Our target was the transposase IS110-like N-terminal domain-containing protein from Lactobacillales, possibly just one domain of it: MQVTFGIDVSKFTSTICELISKSKNELTITNDCSGFIQLLKELSAFSKHPQIIFEATGVYSRRLQAFLKIMTMIM

Our starting design was an 80-residue minibinder: SAETAERLAVLLQEHPEKVKGSPNYASFYLDIAKLQNKKISLKSAEKIVQEFFAEIKNEEELENEEKVERIIKEKIKKHA

The site had two main parts. On the target's strands, the binder laid down its first helix and paired a strand of its own with the backbone from P50 to A56. On the target's helices, its later helices covered a largely hydrophobic surface that included F36, L40, F67, I70, M71 and I74, bordered by the positively charged R62, R63 and K69.

Every structure and outcome here is a computed prediction, untested by experiment. Each candidate was built on the best design so far, which I'll call the baseline.

We began with L12->A and I32->T, a variant that looked, in the predictions, like neither a better nor a worse binder than the baseline. In the binder's first helix, A12 kept the target's I53 but no longer reached its T4 or Q51. In the third helix, T32 exchanged contacts with target K48, P50 and M75 for a hydrogen bond to the F46 backbone. New hydrogen bonds may have offset the lost packing. Neither change was kept.

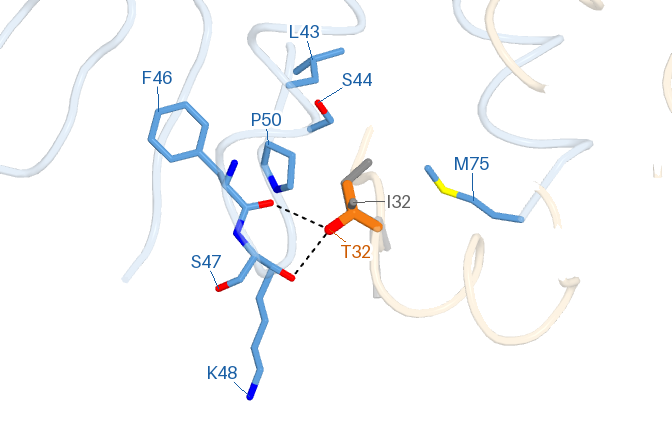
I32->T beside target F46, K48, P50 and M75, with the old side chain gray, the new one orange and target residues blue. In every panel, a dashed line is a polar contact in that particular model; a bond that most other predictions lack is treated as absent in the text.

The L30->M and E59->P variant showed essentially unchanged predicted binding, so the baseline stayed. Just past the binder's strand, methionine preserved most of leucine's hydrophobic contacts, missing only target L43. In the fifth helix, proline gave up the salt bridge to target R63, which suggested that this charge pair contributed little.

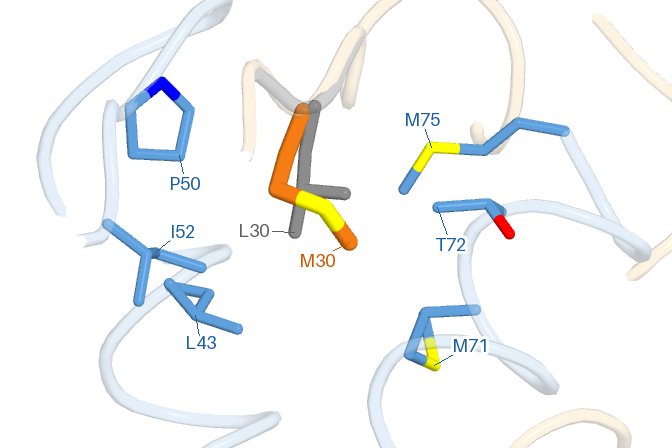
L30->M among target L43, P50, I52, M71 and M75.

Next came F28->Y and A45->V. The predicted effect on the binder's hold? Tighter, and this became the baseline. On the binder's strand, Y28 retained the backbone bond to target I52 and contact with F54 and L68, though not T72. In the fourth helix, valine rested against target L40 and I74, which alanine had only grazed. Filling that hydrophobic gap was a plausible explanation, but neither change was tried alone.

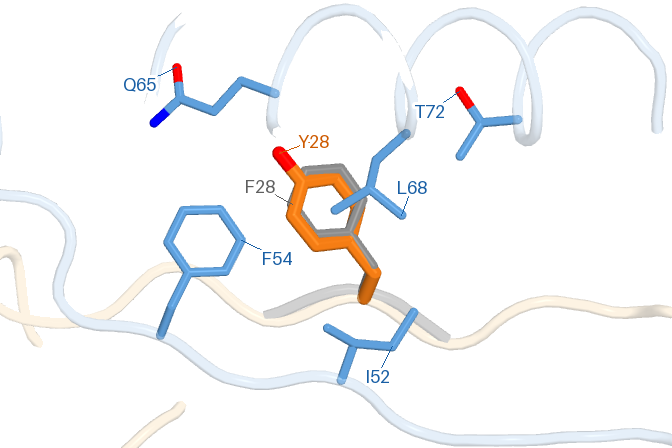
F28->Y with target I52, F54, L68 and T72.

Once A26->Y, Y28->T, D31->Y and I32->Q were introduced, the design became a weaker binder in the model, and it was dropped. The binder's strand slipped along its partner: position 26 bonded to target I52 instead of F54, and position 28 to P50 instead of I52. Binder Y31 left target H49 for L40, S44 and M71, while Q32 lost the backbone bond to target K48. The shifted pairing probably fitted less well.

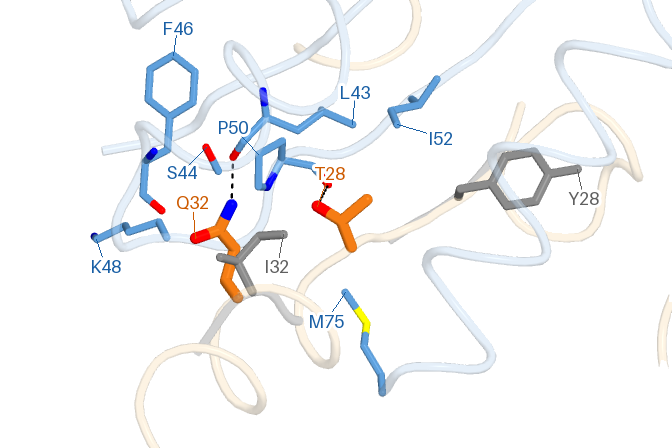
I32->Q and Y28->T near target L43, F46, K48, P50 and I52.

L30->E with L62->E likely disfavored complex formation, by a large computed margin, and both were discarded. Binder L30 had nestled among target L43, P50, I52, M71 and M75, whereas glutamate left that cluster for H49. In the fifth helix, E62 traded packing against target R62 and R63 for a salt bridge to R63. Burying a charge is costly, which could explain the retreat at position 30, though either change may have done the damage.

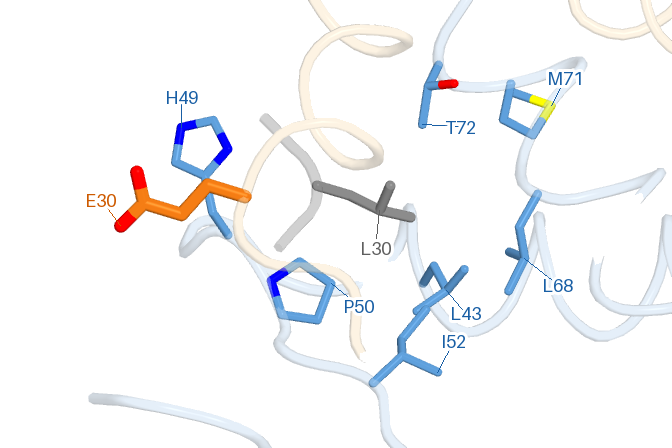
L30->E with target L43, H49, P50, I52 and M71.

The A2->T and E69->K variant looked no better and no worse than the baseline in the predictions, and was not kept. Binder T2 added target T15 to an existing contact with E26. In the sixth helix, lysine replaced a salt bridge to the target's K69 with a pair of neighboring positive charges. Perhaps water screened the repulsion, or the extra contact compensated.

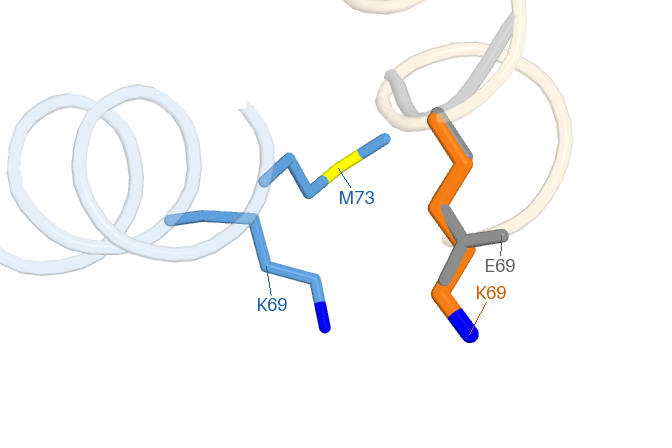
Binder E69->K opposite the target's K69 and M73.

The candidate with A2->S, E3->S, I32->F and V49->I showed improved predicted binding and became the baseline. Binder F32 kept isoleucine's contacts with target K48 and P50 and extended to L40, L43, S44, M71 and M75. In the fourth helix, I49 met target F67 and I70, as valine had. Binder S2 still touched target E26, and position 3 stayed out of the interface. An aromatic ring spanning a mostly hydrophobic pocket seemed the likeliest reason, although it was not isolated.

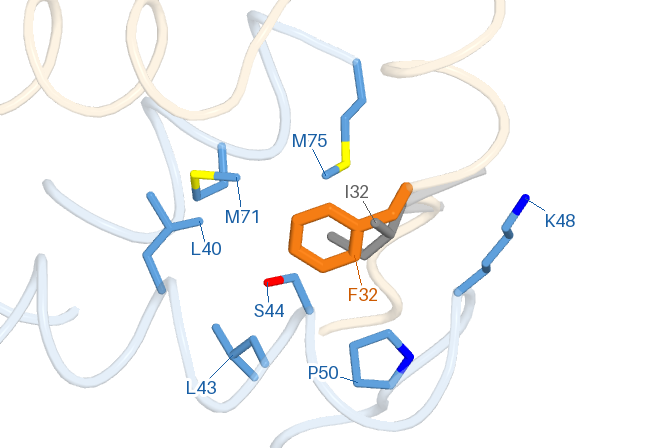
I32->F among target L40, L43, S44, K48, P50, M71 and M75.

Then we had F32->N and I72->L. The modelled hold on the target was looser, so the baseline stood. Binder N32 made hydrogen bonds to the target backbone at L43 and S47, but lost the ring's reach to L40, M71 and M75. In the sixth helix, L72 touched the same residues as isoleucine. That pointed toward lost hydrophobic packing at position 32, without clearing position 72.

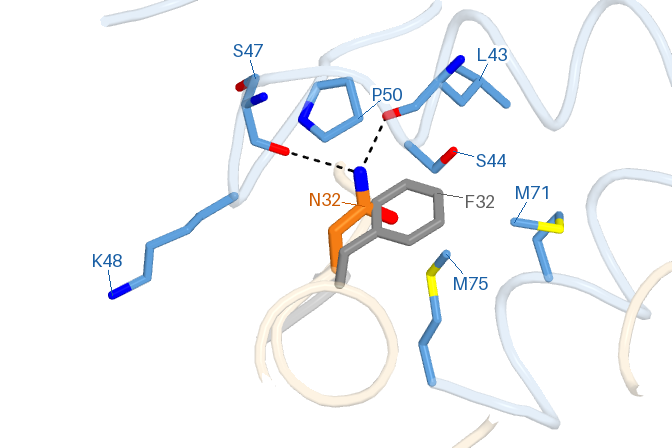
F32->N with target L43, S47, K48, P50, M71 and M75.

With A5->W and Y28->L introduced, the binder was predicted to be neither tighter nor weaker, and neither change was carried forward. In the first helix, W5 added target D8, T15 and E26 to alanine's contacts, with a hydrogen bond to E26. Binder L28 preserved the strand pairing but lost target F54. Gains and losses may have cancelled.

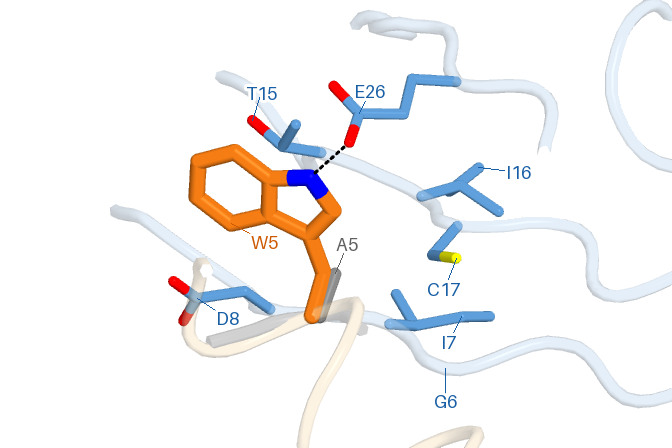
A5->W against target D8, T15, I16, C17 and E26.

Together, L8->I, N24->E, L35->Q and L62->N were predicted to disfavor complex formation strongly, and were rejected. Binder positions 8 and 24 kept their contacts. In the third helix, Q35 moved from target I74 to M75, and in the fifth, N62 only skimmed target R62 and R63. Replacing those leucines with polar amides probably cost useful packing, since even arginine offers a nonpolar stem to lean on.

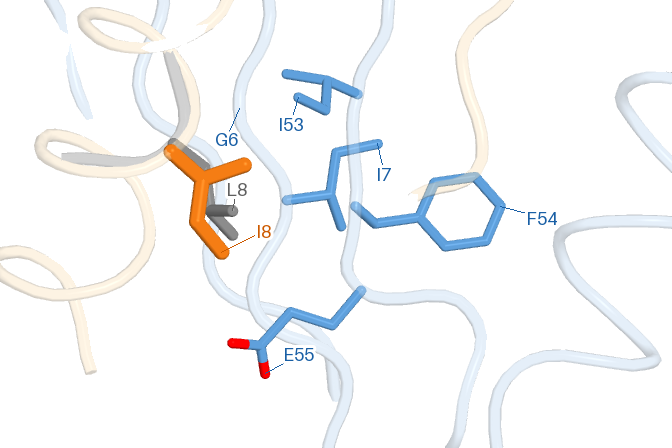
L8->I beside target I53, F54 and E55.

The S1->L, Y28->L, D31->I and F53->V variant looked like a far worse binder than the baseline in the model, and was set aside. The strand slipped again, with binder L28 bonding to target P50 and I31 leaving target H49 for M71 and I74. In the fourth helix, V53 kept target C33 but lost F36, R63 and F67, while binder L1 let go of target D8. Leucine at 28 had been tolerated before, so I would suspect positions 31 and 53 first.

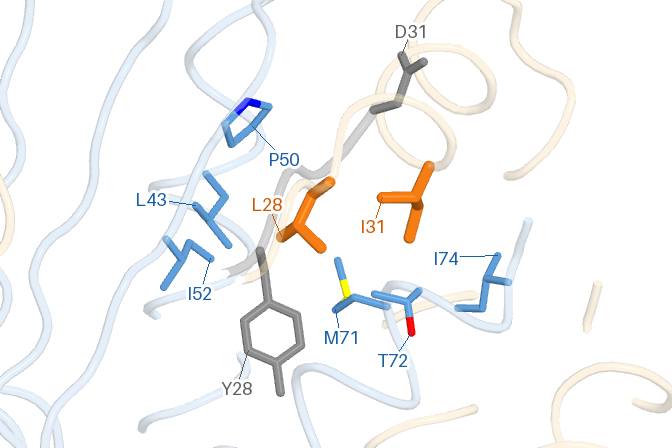
Y28->L and D31->I near target P50, I52, M71 and I74, with the old binder laid onto the new pose.

The S1->N and E59->K variant showed about the same computed binding, leaving the baseline in place. Binder position 1 bonded to target D8 through its backbone, which asparagine preserved. Binder K59 lost touch with target R63, again suggesting that the salt bridge there was dispensable.

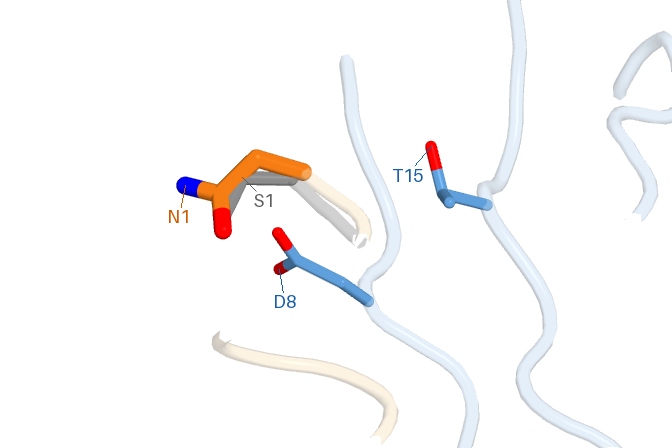
S1->N near target D8 and T15.

The next changes were A26->V and I48->K. Their predicted effect was a much looser hold, and neither was kept. On the strand, V26 retained its bond to target F54 and added contact with A56. In the fourth helix, K48 still touched target I74. The contacts alone did not explain the drop, though a charge against a hydrophobic side chain or crowding along the strand might have contributed.

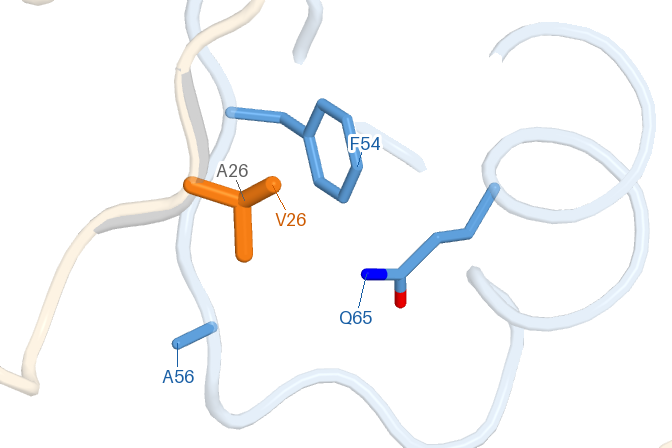
A26->V with target F54, A56 and Q65.

Once T4->Y and L30->Q were in, the modelled binder was neither tighter nor weaker, and the baseline held. In the first helix, Y4 kept target D8 and gained a hydrogen bond to E55. Binder Q30 lost target M71 but stayed with P50, I52 and M75, backbone bond included. Unlike glutamate, a neutral polar side chain apparently could remain in that cluster, at least alongside Y4.

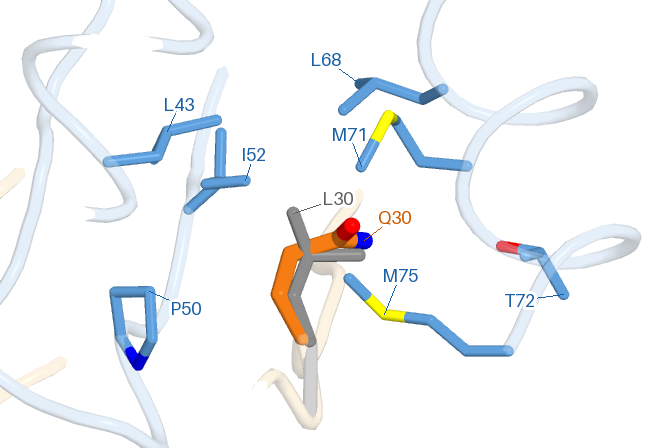
L30->Q among target P50, I52, M71 and M75.

A5->G, N24->K, Y25->V and E59->D likely left complex formation unaffected, according to the calculation, and were not adopted. Binder G5 exchanged packing against target I16 and C17 for a backbone bond to D8, and V25 lost target E55. Binder K24 kept its backbone bond to target A56 and added T57, while D59 preserved the salt bridge to target R63. These positions seemed forgiving.

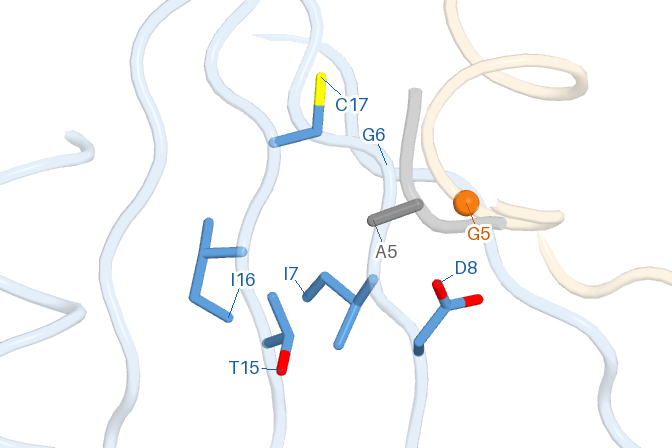
A5->G near target D8, I16 and C17.

The S1->E, V10->Y, L42->K and E63->I variant looked level with the baseline in predicted binding and did not replace it. Binder E1 lost target D8, and I63 leaned on target R62 as glutamate had. Binder Y10, like valine, hardly reached target L19, and K42 gave up only glancing contact with target L40 and S44. There was probably little to lose at these peripheral positions.

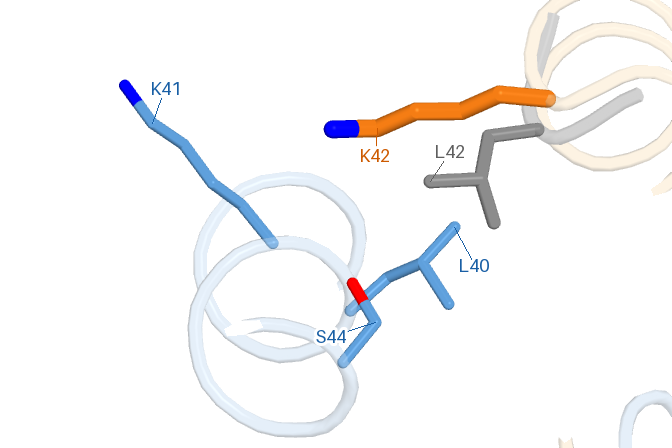
L42->K near target L40, K41 and S44.

The Y25->F and I49->P variant showed reduced binding in the predictions and was dropped. Binder F25 kept tyrosine's contacts with target I53 and E55. Binder P49 retained target F67 but swapped I70 for F36. Proline lacks the backbone hydrogen that a helix needs, so it may have distorted the fourth helix where it met the hydrophobic surface.

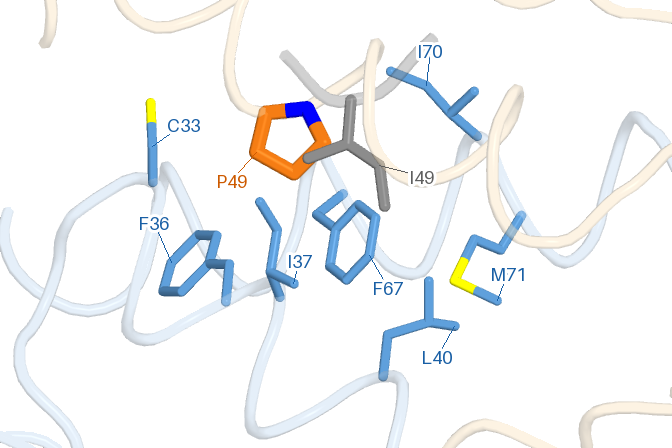
I49->P among target F36, F67 and I70.

Another candidate combined L11->N, N24->Q, L62->N and I72->R. The expected effect on the hold? Looser, so the baseline remained. Binder L11 had scarcely met the target, and Q24 kept its backbone bond to target A56. But binder N62 withdrew from target R62 and R63, and binder R72 from target K69, I70 and M73. Losing those nonpolar contacts was the likely cost, perhaps worsened by placing arginine near a target lysine.

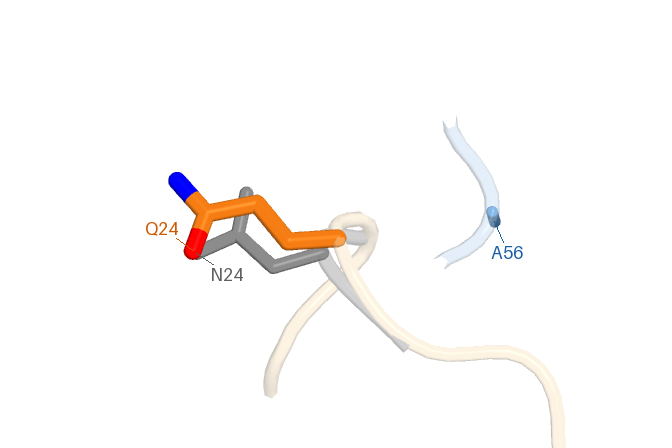
N24->Q beside target A56.

Once L11->V, Y25->W, A33->V and I76->A were introduced, predicted binding became neither tighter nor weaker, and the changes were not kept. Binder V11 sat clear of the target, W25 held target I53 and E55, and V33 settled against target K48. In the sixth helix, A76 lost target M73 and most of its contact with I74, a loss that was apparently minor or made up elsewhere.

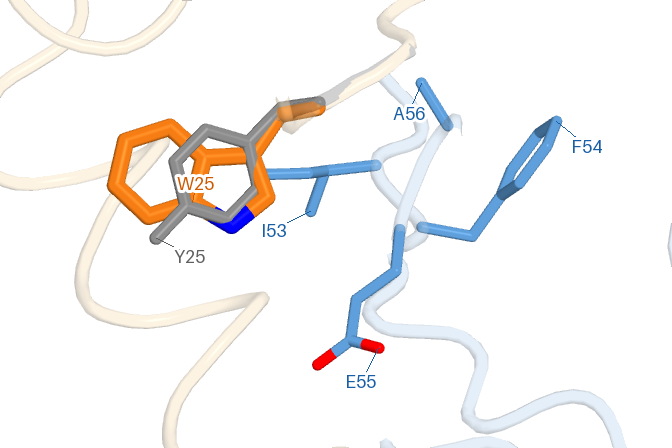
Y25->W with target I53, F54, E55 and A56.

The best design overall therefore carried A2->S, E3->S, F28->Y, I32->F, A45->V and V49->I. It was predicted to bind better than the start, with a confidently modelled interface, and this was its sequence: SSSTAERLAVLLQEHPEKVKGSPNYASYYLDFAKLQNKKISLKSVEKIIQEFFAEIKNEEELENEEKVERIIKEKIKKHA

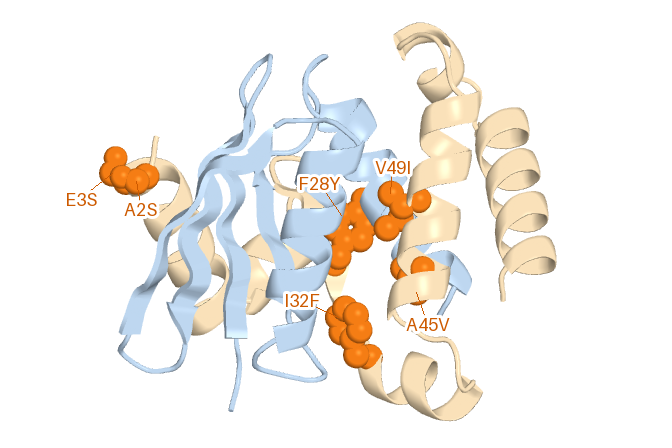
The whole final complex, with the target pale blue, the binder pale orange and the side chains that differ from the start as orange spheres.

So what did this target want? Changes always came in groups, so the lessons for single positions are inferences. Above all, the predictions favored hydrophobic coverage of the target's helices. That meant an aromatic ring at binder position 32, reaching target L40, L43, M71 and M75. It meant a nonpolar face on the fourth helix, with binder V45, I48, I49 and F53 covering target F36, L40, F67, I70 and I74. It also meant keeping binder L35 against target I74, L62 against the target's arginines, and I72 against target I70 and M73.

The predictions also favored the original strand pairing, with binder positions 26, 28 and 30 bonded to target F54, I52 and P50. The best design had alanine at 26, tyrosine at 28, leucine at 30 and aspartate at 31 facing target H49, although leucine could serve at 28, and methionine or glutamine at 30.

They disfavored candidates with a charge at binder position 30 or 48, proline at 49, polar residues at 62 or 72, a smaller side chain at 53, or a bulky replacement for D31. Changes at the binder's N-terminal end and to the salt bridges at its positions 59 and 69 were often tolerated. The predictions rewarded a strand kept in register and a well-filled hydrophobic surface beside it.